# Reading an antibody interface with ribosomal protein uL23

The surface this antibody covers on uL23 has three main parts: a largely hydrophobic stretch near the N-terminus with its neighboring strand, a short helix bearing polar and acidic side chains, and the tail at the C-terminal end of the sequence shown. The target is a protein of the large ribosomal subunit from Candidatus Magasanikbacteria, and the binder is an Fv made of heavy and light variable domains.

Target sequence: MAKVGSSVLVMPLLSEKTTLQETMGQYTFVIEDSATKVEVKKAVTALYGVKPVRVNIVRMDGKQVRFGKRMGQRANYKKAIVTLPKGKQISIHAGV

Starting antibody: VH: EVQLVESGGGLVQPGGSLRLSCAASGYTFSKEYMHWVRQAPGKGLEWVGYNFEAIDRTNYNEKFKGRFTISSDKSKNTAYLQMNSLRAEDTAVYYCSRTDAITLSSYWGQGTLVTVSS VL: DIQMTQSPSSLSASVGDRVTITCRASQAILLYLAWYQQKPGKAPKLLIYSASTLQTGVPSRFSGSGSGTDFTLTISSLQPEDFATYYCQERLKSPYTFGQGTKVEIK

Computed backbone of the complex, before any changes:
Amino acid sequence: MAKVGSSVLVMPLLSEKTTLQETMGQYTFVIEDSATKVEVKKAVTALYGVKPVRVNIVRMDGKQVRFGKRMGQRANYKKAIVTLPKGKQISIHAGV
Amino acid sequence: EVQLVESGGGLVQPGGSLRLSCAASGYTFSKEYMHWVRQAPGKGLEWVGYNFEAIDRTNYNEKFKGRFTISSDKSKNTAYLQMNSLRAEDTAVYYCSRTDAITLSSYWGQGTLVTVSS
Amino acid sequence: DIQMTQSPSSLSASVGDRVTITCRASQAILLYLAWYQQKPGKAPKLLIYSASTLQTGVPSRFSGSGSGTDFTLTISSLQPEDFATYYCQERLKSPYTFGQGTKVEIK
Repeated sequence: MAKVGSSVLVMPLLSEKTTLQETMGQYTFVIEDSATKVEVKKAVTALYGVKPVRVNIVRMDGKQVRFGKRMGQRANYKKAIVTLPKGKQISIHAGV
Repeated sequence: EVQLVESGGGLVQPGGSLRLSCAASGYTFSKEYMHWVRQAPGKGLEWVGYNFEAIDRTNYNEKFKGRFTISSDKSKNTAYLQMNSLRAEDTAVYYCSRTDAITLSSYWGQGTLVTVSS
Repeated sequence: DIQMTQSPSSLSASVGDRVTITCRASQAILLYLAWYQQKPGKAPKLLIYSASTLQTGVPSRFSGSGSGTDFTLTISSLQPEDFATYYCQERLKSPYTFGQGTKVEIK
């Protein structure tokens, strides 16, 4: 568990690619800039009850998503690709 | 207690435009999806799209692409659904719903009726 | 898009009955299924997410099961406040489709 009232996980990163990765036991989250692999592993374990076998953190350039602003370069963000033990699943999809 | 109140519904002619508002009060999730869902009279539920303000991300049911725009104003704790080029089949009650991005629990507003007819 | 088909479309039951509603997805959705309750003139209320996890405040007489394509909502002992329309929804991918609904009526 990260800080009181918050966690290092911001939201699931959902796309056709990440949905396909879920069938391989991999789940992707947008995470806080300050998040570490250990914090992500703890947060996933605390929230979903499944301990990841691996966490990979990637910094992303955010420029293609936003027009609301002037430019080519917009907000950068970090993501974590969380690999679960074989046969384990978690629910991360943002339905209503 | 979380409260979501939609407003801005009403009668509009085909081809017209309307902006719906979803005002939140009480308790607000810090990392949440704000969804719009509609329900035609006597029919089932249909997802319209969401906004995730924390990273300014929007996702739409492709059925509405180009006609509907979802946005938010953080300073007013309010989300918006801009509907353009309205058609009779857009007649429905429109609900907003806020969903916690991690726990997936959600809260719904009461809905606002949009009627598109001549 | 994923098609969600509920069965039955309506049913009549008495207080105390066990009620079972099924939902079938046109493709595998893992466990990403939610159940909602809606009463006339009211917004839907989330009952169950992740196929079997009860939303906070939902009575334990509601339960969900299933994975893949076949899912079930069960009300173990129907109460007067449970007469409503129930919807399933896939939460796997946009556009997050709902089933057509199952109306549970008083017998």

Nothing here is measured experimentally; structures and binding effects alike are computational predictions. Residues are numbered sequentially along each chain, not by an antibody scheme. Those marked heavy or light belong to the antibody. Each design is built from, and compared with, the best one so far, called the template.

## 1. Light Arg91→Lys

Light Arg91 in CDR-L3 lies against target Gly95 and makes backbone-mediated hydrogen bonds with target His93 and Val96. What happens when it becomes lysine?

Predicted affinity is lower, and the template stays. No reliable pose emerges, so the cause is uncertain. Lysine keeps the charge, which suggests that arginine's reach or its extra hydrogen-bond donors matter.

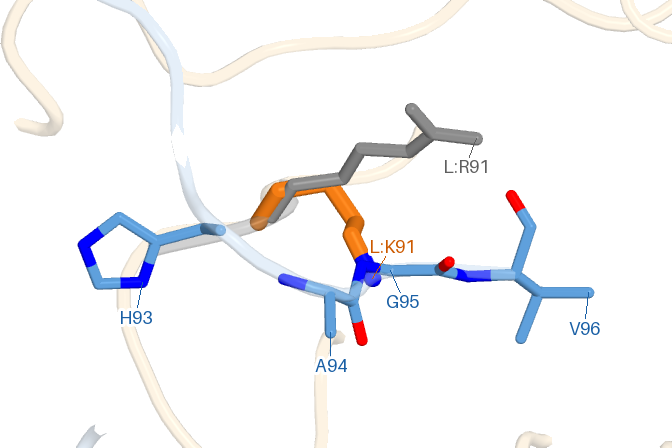
Light Arg91→Lys is laid onto the template's pose, with the old side chain gray, the new one orange, and target His93, Ala94, Gly95 and Val96 blue. Dashes in these pictures mark polar contacts in a single prediction; only those that persist from model to model count as bonds in the text.

## 2. Heavy Leu104→Val

Heavy Leu104 in CDR-H3 only grazes target Ser91, Ile92 and His93. How does the shorter valine compare?

It gives lower predicted affinity, so leucine remains. The variant cannot be placed with confidence, and such faint original contacts do not explain the loss.

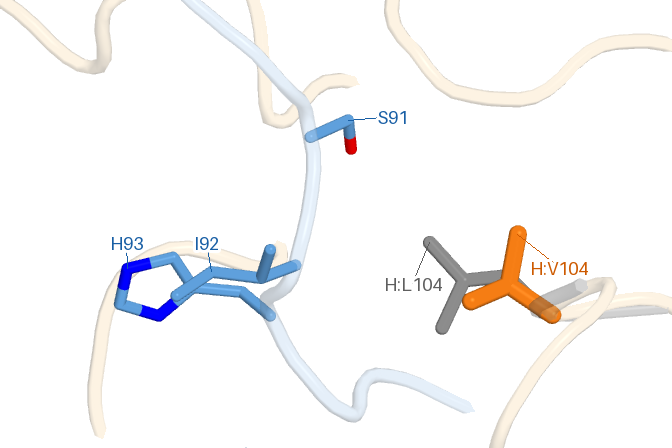
Heavy Leu104→Val is overlaid on the template's pose beside target Ser91, Ile92 and His93.

## 3. Heavy Asp56→Glu

Heavy Asp56 in CDR-H2 has no consistent contact with the target. What follows from lengthening it to glutamate?

Predicted affinity is lower, and the mutation is dropped. With no dependable model of this complex, contacts offer no explanation. Even a conservative change at a residue without a steady partner can affect the prediction.

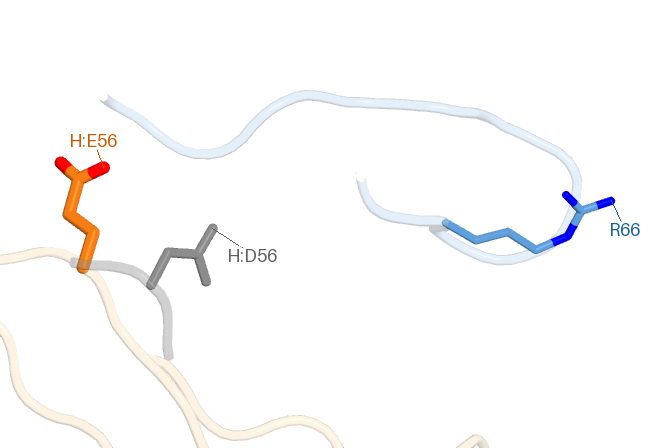
Heavy Asp56→Glu is shown with target Arg66.

## 4. Light Ser50→Tyr

Light Ser50 in CDR-L2 hydrogen-bonds to target Ser91. What does tyrosine do in its place?

The design has lower predicted affinity, and serine stays. Its pose is too uncertain to read, though a hydroxyl carried on a large ring may be unable to sit where serine's does.

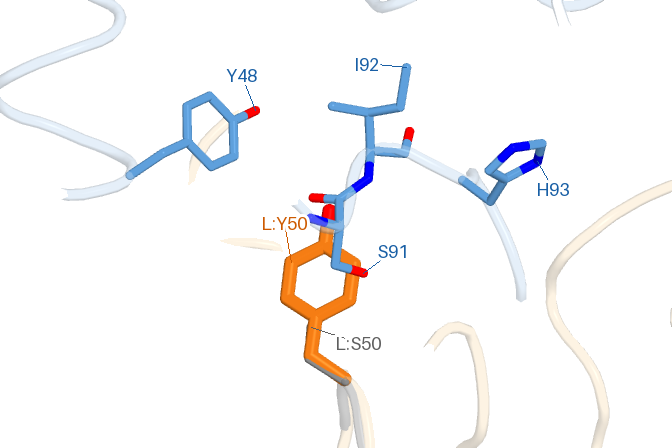
Light Ser50→Tyr is laid onto the template's pose near target Tyr48, Ser91, Ile92 and His93.

## 5. Light Leu92→Arg

Light Leu92 in CDR-L3 rests against target Thr19, while its backbone hydrogen-bonds to target His93. How does arginine fare here?

Predicted affinity is higher, and this becomes the template. The arginine only brushes target Thr19 and Leu20. Neighboring light Lys93 gains contact with target Glu16, while heavy Lys31 loses its bond to the backbone of target Ser7. These changes do not clearly explain the gain; a side chain with a polar end may suit this partly acidic helix better than leucine.

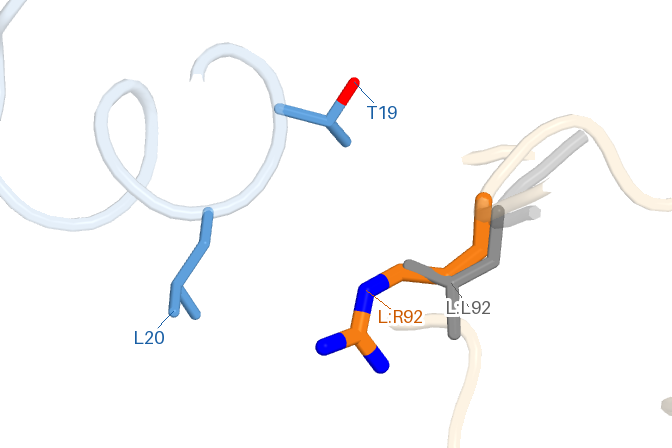
Light Leu92→Arg appears beside target Thr19 and Leu20, with the old binder laid onto the new pose.

## 6. Heavy Ala54→Tyr

Heavy Ala54 in CDR-H2 makes no lasting target contact. What comes of putting tyrosine there?

The result is higher predicted affinity, and the mutation joins light Arg92 in the template. Tyrosine lies against target Val10 and Glu32 and hydrogen-bonds to that glutamate. Among other shifts, heavy Lys31 regains its bond to target Ser7 and light Arg92 bonds to target Thr19, though light Arg91 loses a bond to target Gly95. The ring probably spans a gap that alanine leaves open, delivering a donor to the acidic side chain.

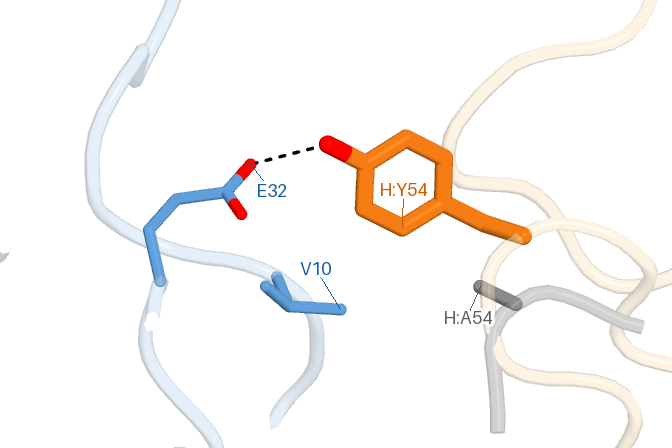
Heavy Ala54→Tyr is shown with target Val10 and Glu32, the old binder superimposed on the new pose.

## 7. Heavy Ile102→Glu

Heavy Ile102 in CDR-H3 sits against target Leu9 and Leu47. What is the effect of glutamate?

Predicted affinity is lower, leaving the template unchanged. Glutamate hydrogen-bonds to target Ser7 but gives up the packing against both leucines. One polar bond probably cannot repay the lost hydrophobic contact and the cost of bringing a charge near this patch.

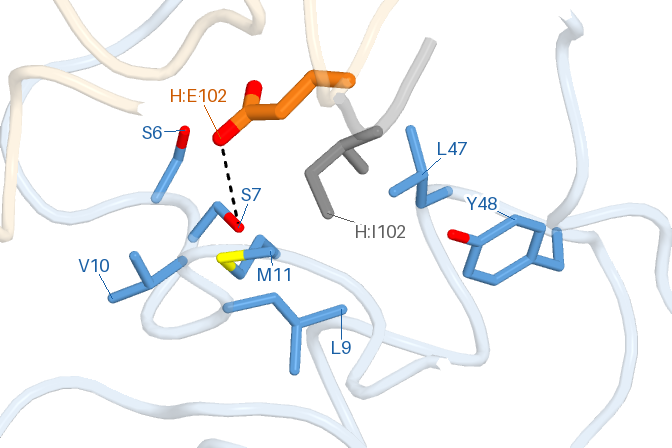
Heavy Ile102→Glu is shown among target residues including Ser7, Leu9 and Leu47.

## 8. Heavy Tyr54→Leu

Heavy Tyr54 touches target Val10 and Glu32 and hydrogen-bonds to the latter. How does leucine compare?

With leucine, predicted affinity is lower, so tyrosine is kept. Leucine merely skims target Val10, Val30 and Tyr77. Although some contacts appear elsewhere, heavy Lys31 loses its bonds to the backbone of target Ser7 and Leu9. Hydrophobicity alone seems insufficient: leucine has neither the ring's reach nor a donor for the glutamate.

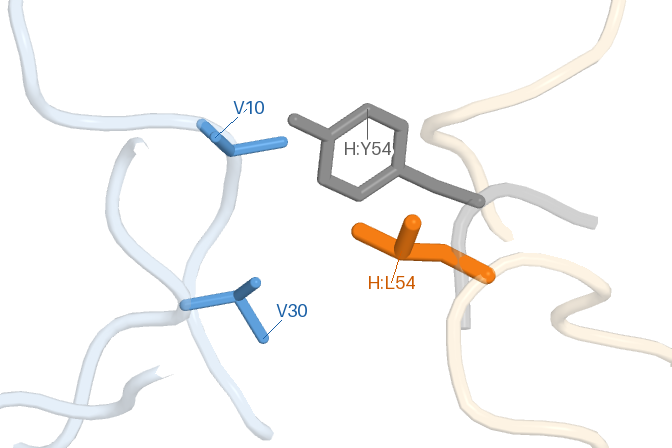
Heavy Tyr54→Leu appears near target Val10 and Val30, with the old binder laid onto the new pose.

## 9. Light Tyr32→Asn

Light Tyr32 in CDR-L1 leans on target Thr19 and hydrogen-bonds to its backbone and to target Glu22. What happens with asparagine?

This design is set aside with lower predicted affinity. Asparagine engages the target's tail, bonding to Ser91 and touching His93. Across the interface, heavy Lys31 loses both backbone bonds. The new side chain is probably too short to hold the helix as tyrosine does.

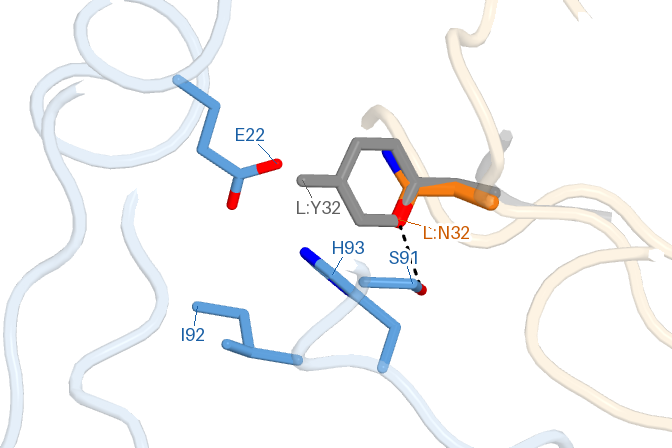
Light Tyr32→Asn is shown with target Glu22, Ser91, Ile92 and His93, the old binder overlaid on the new pose.

## 10. Heavy Phe52→Met

Heavy Phe52 in CDR-H2 covers target Val10 and Met11. What does methionine change?

Predicted affinity is about the same, and the template keeps phenylalanine. Methionine retains only target Met11. Heavy Tyr54 gains contact with target Val30, while it and heavy Lys31 lose hydrogen bonds. A flexible hydrophobic side chain appears adequate here, perhaps with gains and losses elsewhere cancelling.

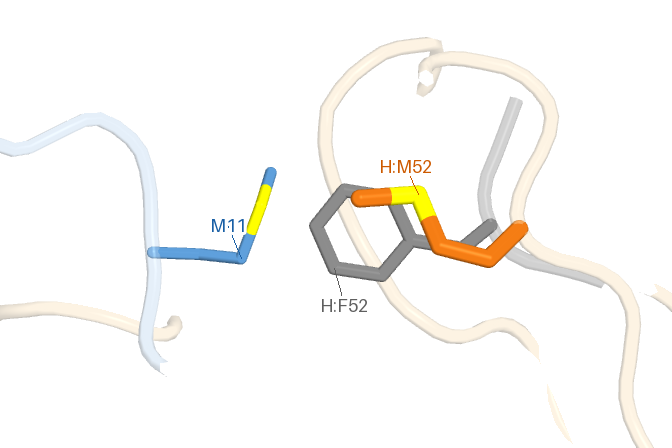
Heavy Phe52→Met appears beside target Met11, with the old binder laid onto the new pose.

## 11. Heavy Lys31→Leu

Heavy Lys31 in CDR-H1 forms a salt bridge with target Glu32, lies along target Val10, and bonds to the backbone of target Ser7 and Leu9. How does leucine fare?

Predicted affinity is far lower, and lysine stays. The pose shifts, leaving leucine in only glancing contact with target Val10 and Met11. Heavy Tyr54 also loses target Glu32, and heavy Ile55 loses target Met11. Lysine's charged tip probably helps position this side of the antibody through bonds that leucine cannot make.

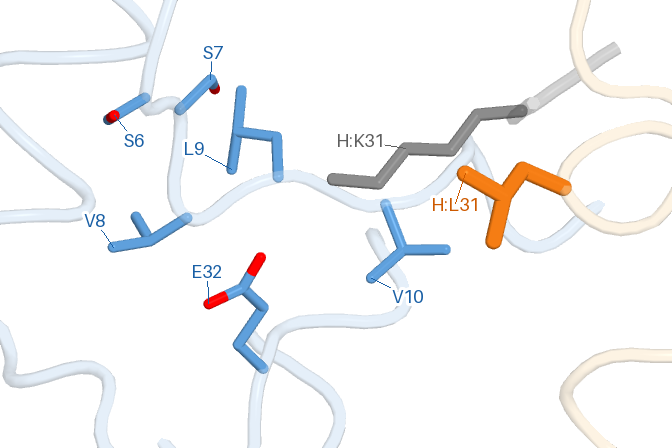
Heavy Lys31→Leu is shown with target Ser6 through Val10 and Glu32.

## 12. Light Tyr32→Arg

Light Tyr32 meets the target helix through Thr19 and Glu22. What results when arginine takes its place?

Predicted affinity is essentially unchanged, so tyrosine remains. Arginine hydrogen-bonds to target Thr19, lies against it and target His93, and forms a salt bridge with target Glu22. Unlike asparagine, it reaches both of tyrosine's partners, suggesting that length and hydrogen bonding matter more here than an aromatic ring.

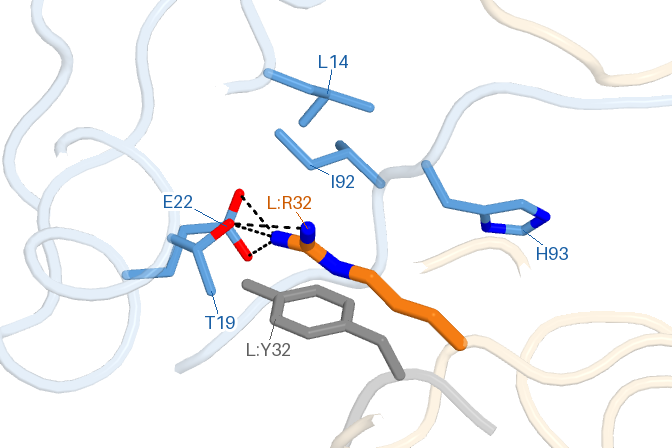
Light Tyr32→Arg is shown among target residues including Thr19, Glu22 and His93.

## 13. Heavy Ile55→Trp

Heavy Ile55 in CDR-H2 touches target Met11. What follows from replacing it with tryptophan?

The mutation yields lower predicted affinity and is not kept. Tryptophan retains target Met11 and adds target Val30 and Tyr77. However, heavy Tyr54 loses its packing against target Glu32, and light Arg92 its bond to target Thr19. The bulky ring may disturb its neighbor enough to outweigh the added contact.

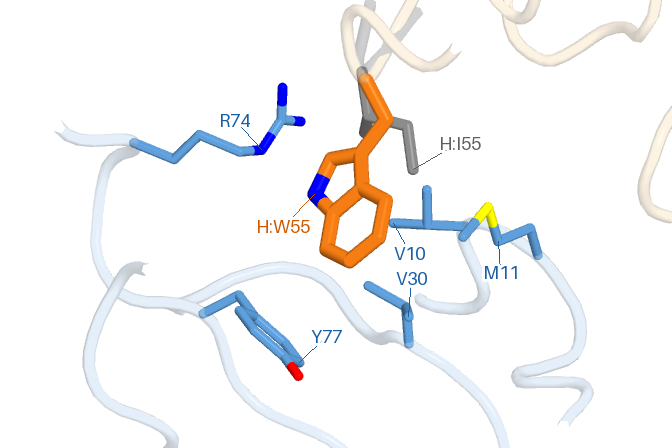
Heavy Ile55→Trp is shown with target Val10, Met11, Val30, Arg74 and Tyr77.

## 14. Light Ala34→Arg

Light Ala34 in CDR-L1 makes faint contact with target Gly95. What does arginine do there?

Far lower predicted affinity results, and alanine stays. Arginine bonds to the backbone of target Ala94, but the framework's hold on target Val96 loosens: light Tyr36 loses its hydrogen bond and packing, and heavy Trp108 loses its packing. Heavy Tyr33 picks up contacts with the tail instead. Arginine likely crowds the cleft between the two domains where that tail sits.

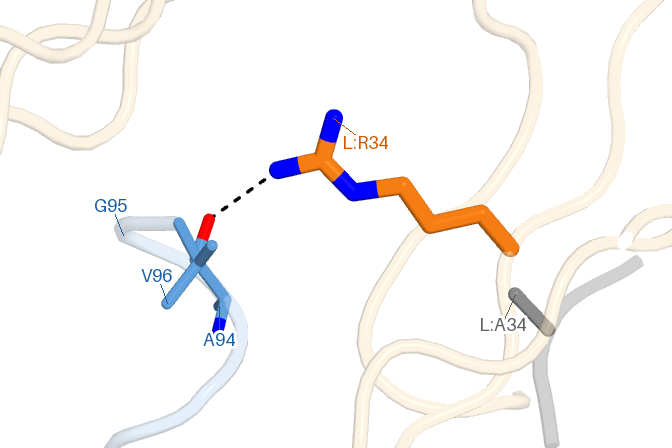
Light Ala34→Arg is shown beside target Ala94, Gly95 and Val96.

## 15. Heavy Tyr54→Trp

Heavy Tyr54 combines contact with target Val10 and Glu32 with a hydrogen bond to the glutamate. How does tryptophan compare?

Predicted affinity is lower, and the template holds. Tryptophan touches both residues and reaches target Ala75, but the hydrogen bond is absent. Together with the leucine result, this suggests that the placement of tyrosine's hydroxyl matters beyond bulk.

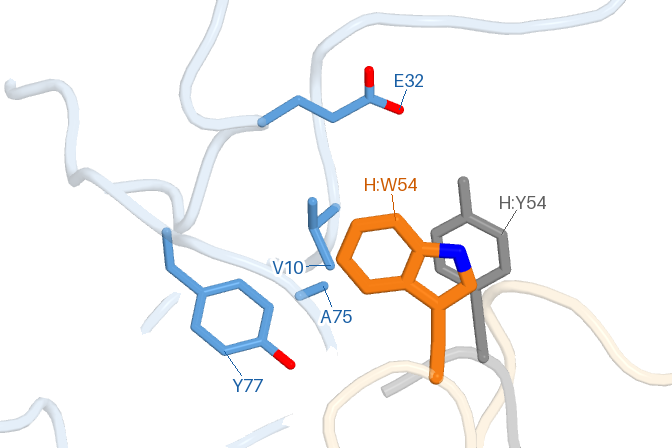
Heavy Tyr54→Trp is shown with target Val10, Glu32, Ala75 and Tyr77.

## 16. Light Tyr32→Ser

Light Tyr32 bonds to target Glu22 and the backbone of target Thr19. What happens with serine, which also carries a hydroxyl?

Serine gives lower predicted affinity and is discarded. It touches target His93 but neither helix residue, and new heavy-chain bonds to the tail apparently do not compensate. As with asparagine, insufficient reach is the likely cause.

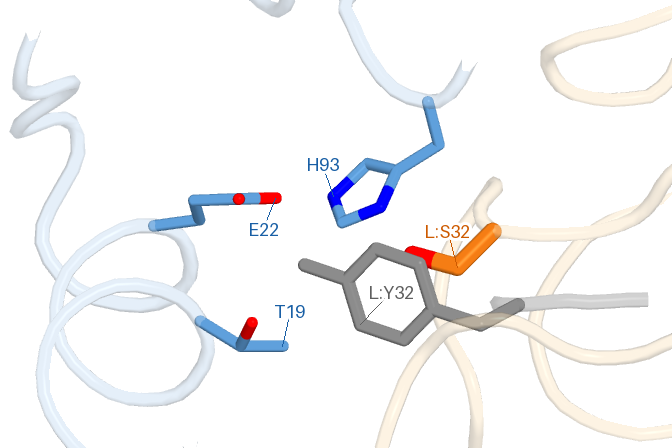
Light Tyr32→Ser is shown with target Thr19, Glu22 and His93.

## 17. Heavy Ile102→Phe

Heavy Ile102 contacts target Leu9 and Leu47. What is the effect of phenylalanine?

Predicted affinity is higher, and the mutation enters the template. The ring keeps both leucines and adds target Val10, Met11, Pro12 and Phe29, although heavy Ala101 loses contact with target Met11. Phenylalanine appears to fill this hydrophobic patch more completely, a reading that also fits the loss with glutamate.

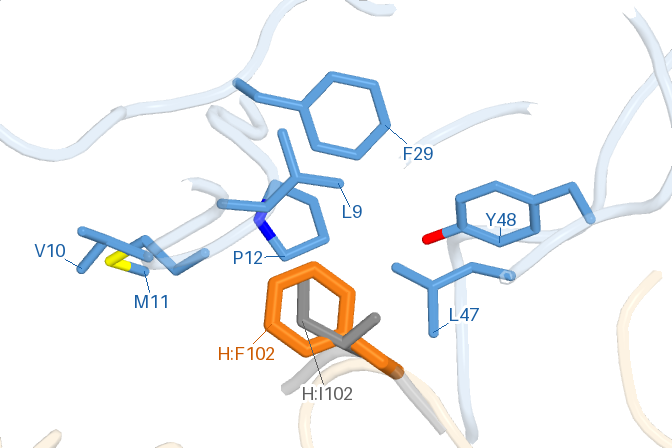
Heavy Ile102→Phe is shown among target Leu9 through Pro12, Phe29, Leu47 and Tyr48.

## 18. Light Arg92→Tyr

In the current template, light Arg92 just grazes target Glu16, Thr19 and Leu20. How does tyrosine fare?

Predicted affinity stays roughly level, so arginine is retained. Tyrosine settles against target Glu16 and Thr19 without an evident benefit. The position seems to accept either of these large, polar-tipped side chains.

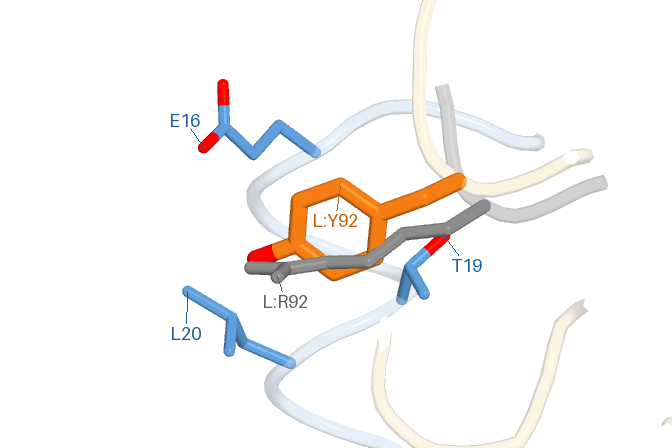
Light Arg92→Tyr is shown with target Glu16, Thr19 and Leu20.

## The resulting antibody

The best overall is design 17, carrying light Leu92→Arg, heavy Ala54→Tyr and heavy Ile102→Phe. Its predicted affinity is far higher than that of the starting antibody, and its modelled interface is moderately confident.

Final sequence: VH: EVQLVESGGGLVQPGGSLRLSCAASGYTFSKEYMHWVRQAPGKGLEWVGYNFEYIDRTNYNEKFKGRFTISSDKSKNTAYLQMNSLRAEDTAVYYCSRTDAFTLSSYWGQGTLVTVSS VL: DIQMTQSPSSLSASVGDRVTITCRASQAILLYLAWYQQKPGKAPKLLIYSASTLQTGVPSRFSGSGSGTDFTLTISSLQPEDFATYYCQERRKSPYTFGQGTKVEIK

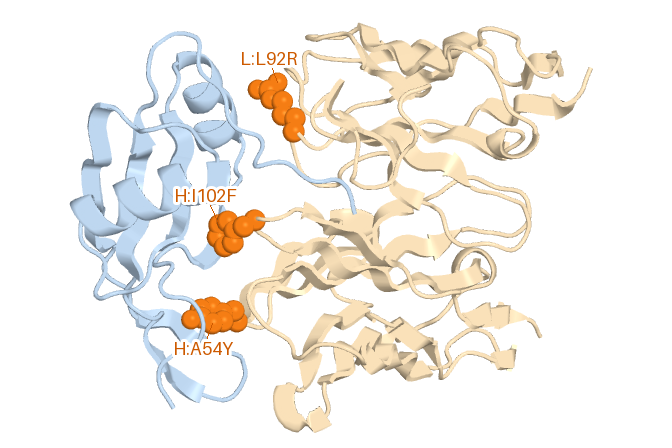
The whole final complex shows the target in pale blue and the antibody in pale orange, with side chains that differ from the start as orange spheres.

## What this target wants from a binder

At the hydrophobic patch formed by target Leu9 through Pro12, Phe29 and Leu47, the predictions favor phenylalanine at heavy 102, with moderately sized hydrophobic side chains at heavy 52 and 55 covering target Met11. Around target Glu32 they favor well-placed donors: lysine at heavy 31, which also holds the target backbone, and tyrosine at heavy 54.

On the helix, they favor a long hydrogen-bonding side chain at light 32, either tyrosine or arginine, that reaches target Thr19 and Glu22. The same two residues suit light 92, for less clear reasons. The tail appears to need room, with a small residue at light 34 letting target Val96 sit against framework residues light Tyr36 and heavy Trp108.

The predictions argue most strongly against removing the charged tip at heavy 31 or putting a long, charged residue at light 34. They also disfavor an acid at heavy 102, short side chains at light 32, and tryptophan at heavy 54 or 55, and they prefer the original light Arg91, light Ser50, heavy Asp56 and heavy Leu104 to the one alternative tried at each. Added bulk tends to be favored where it matches the local chemistry and leaves the established anchors in place.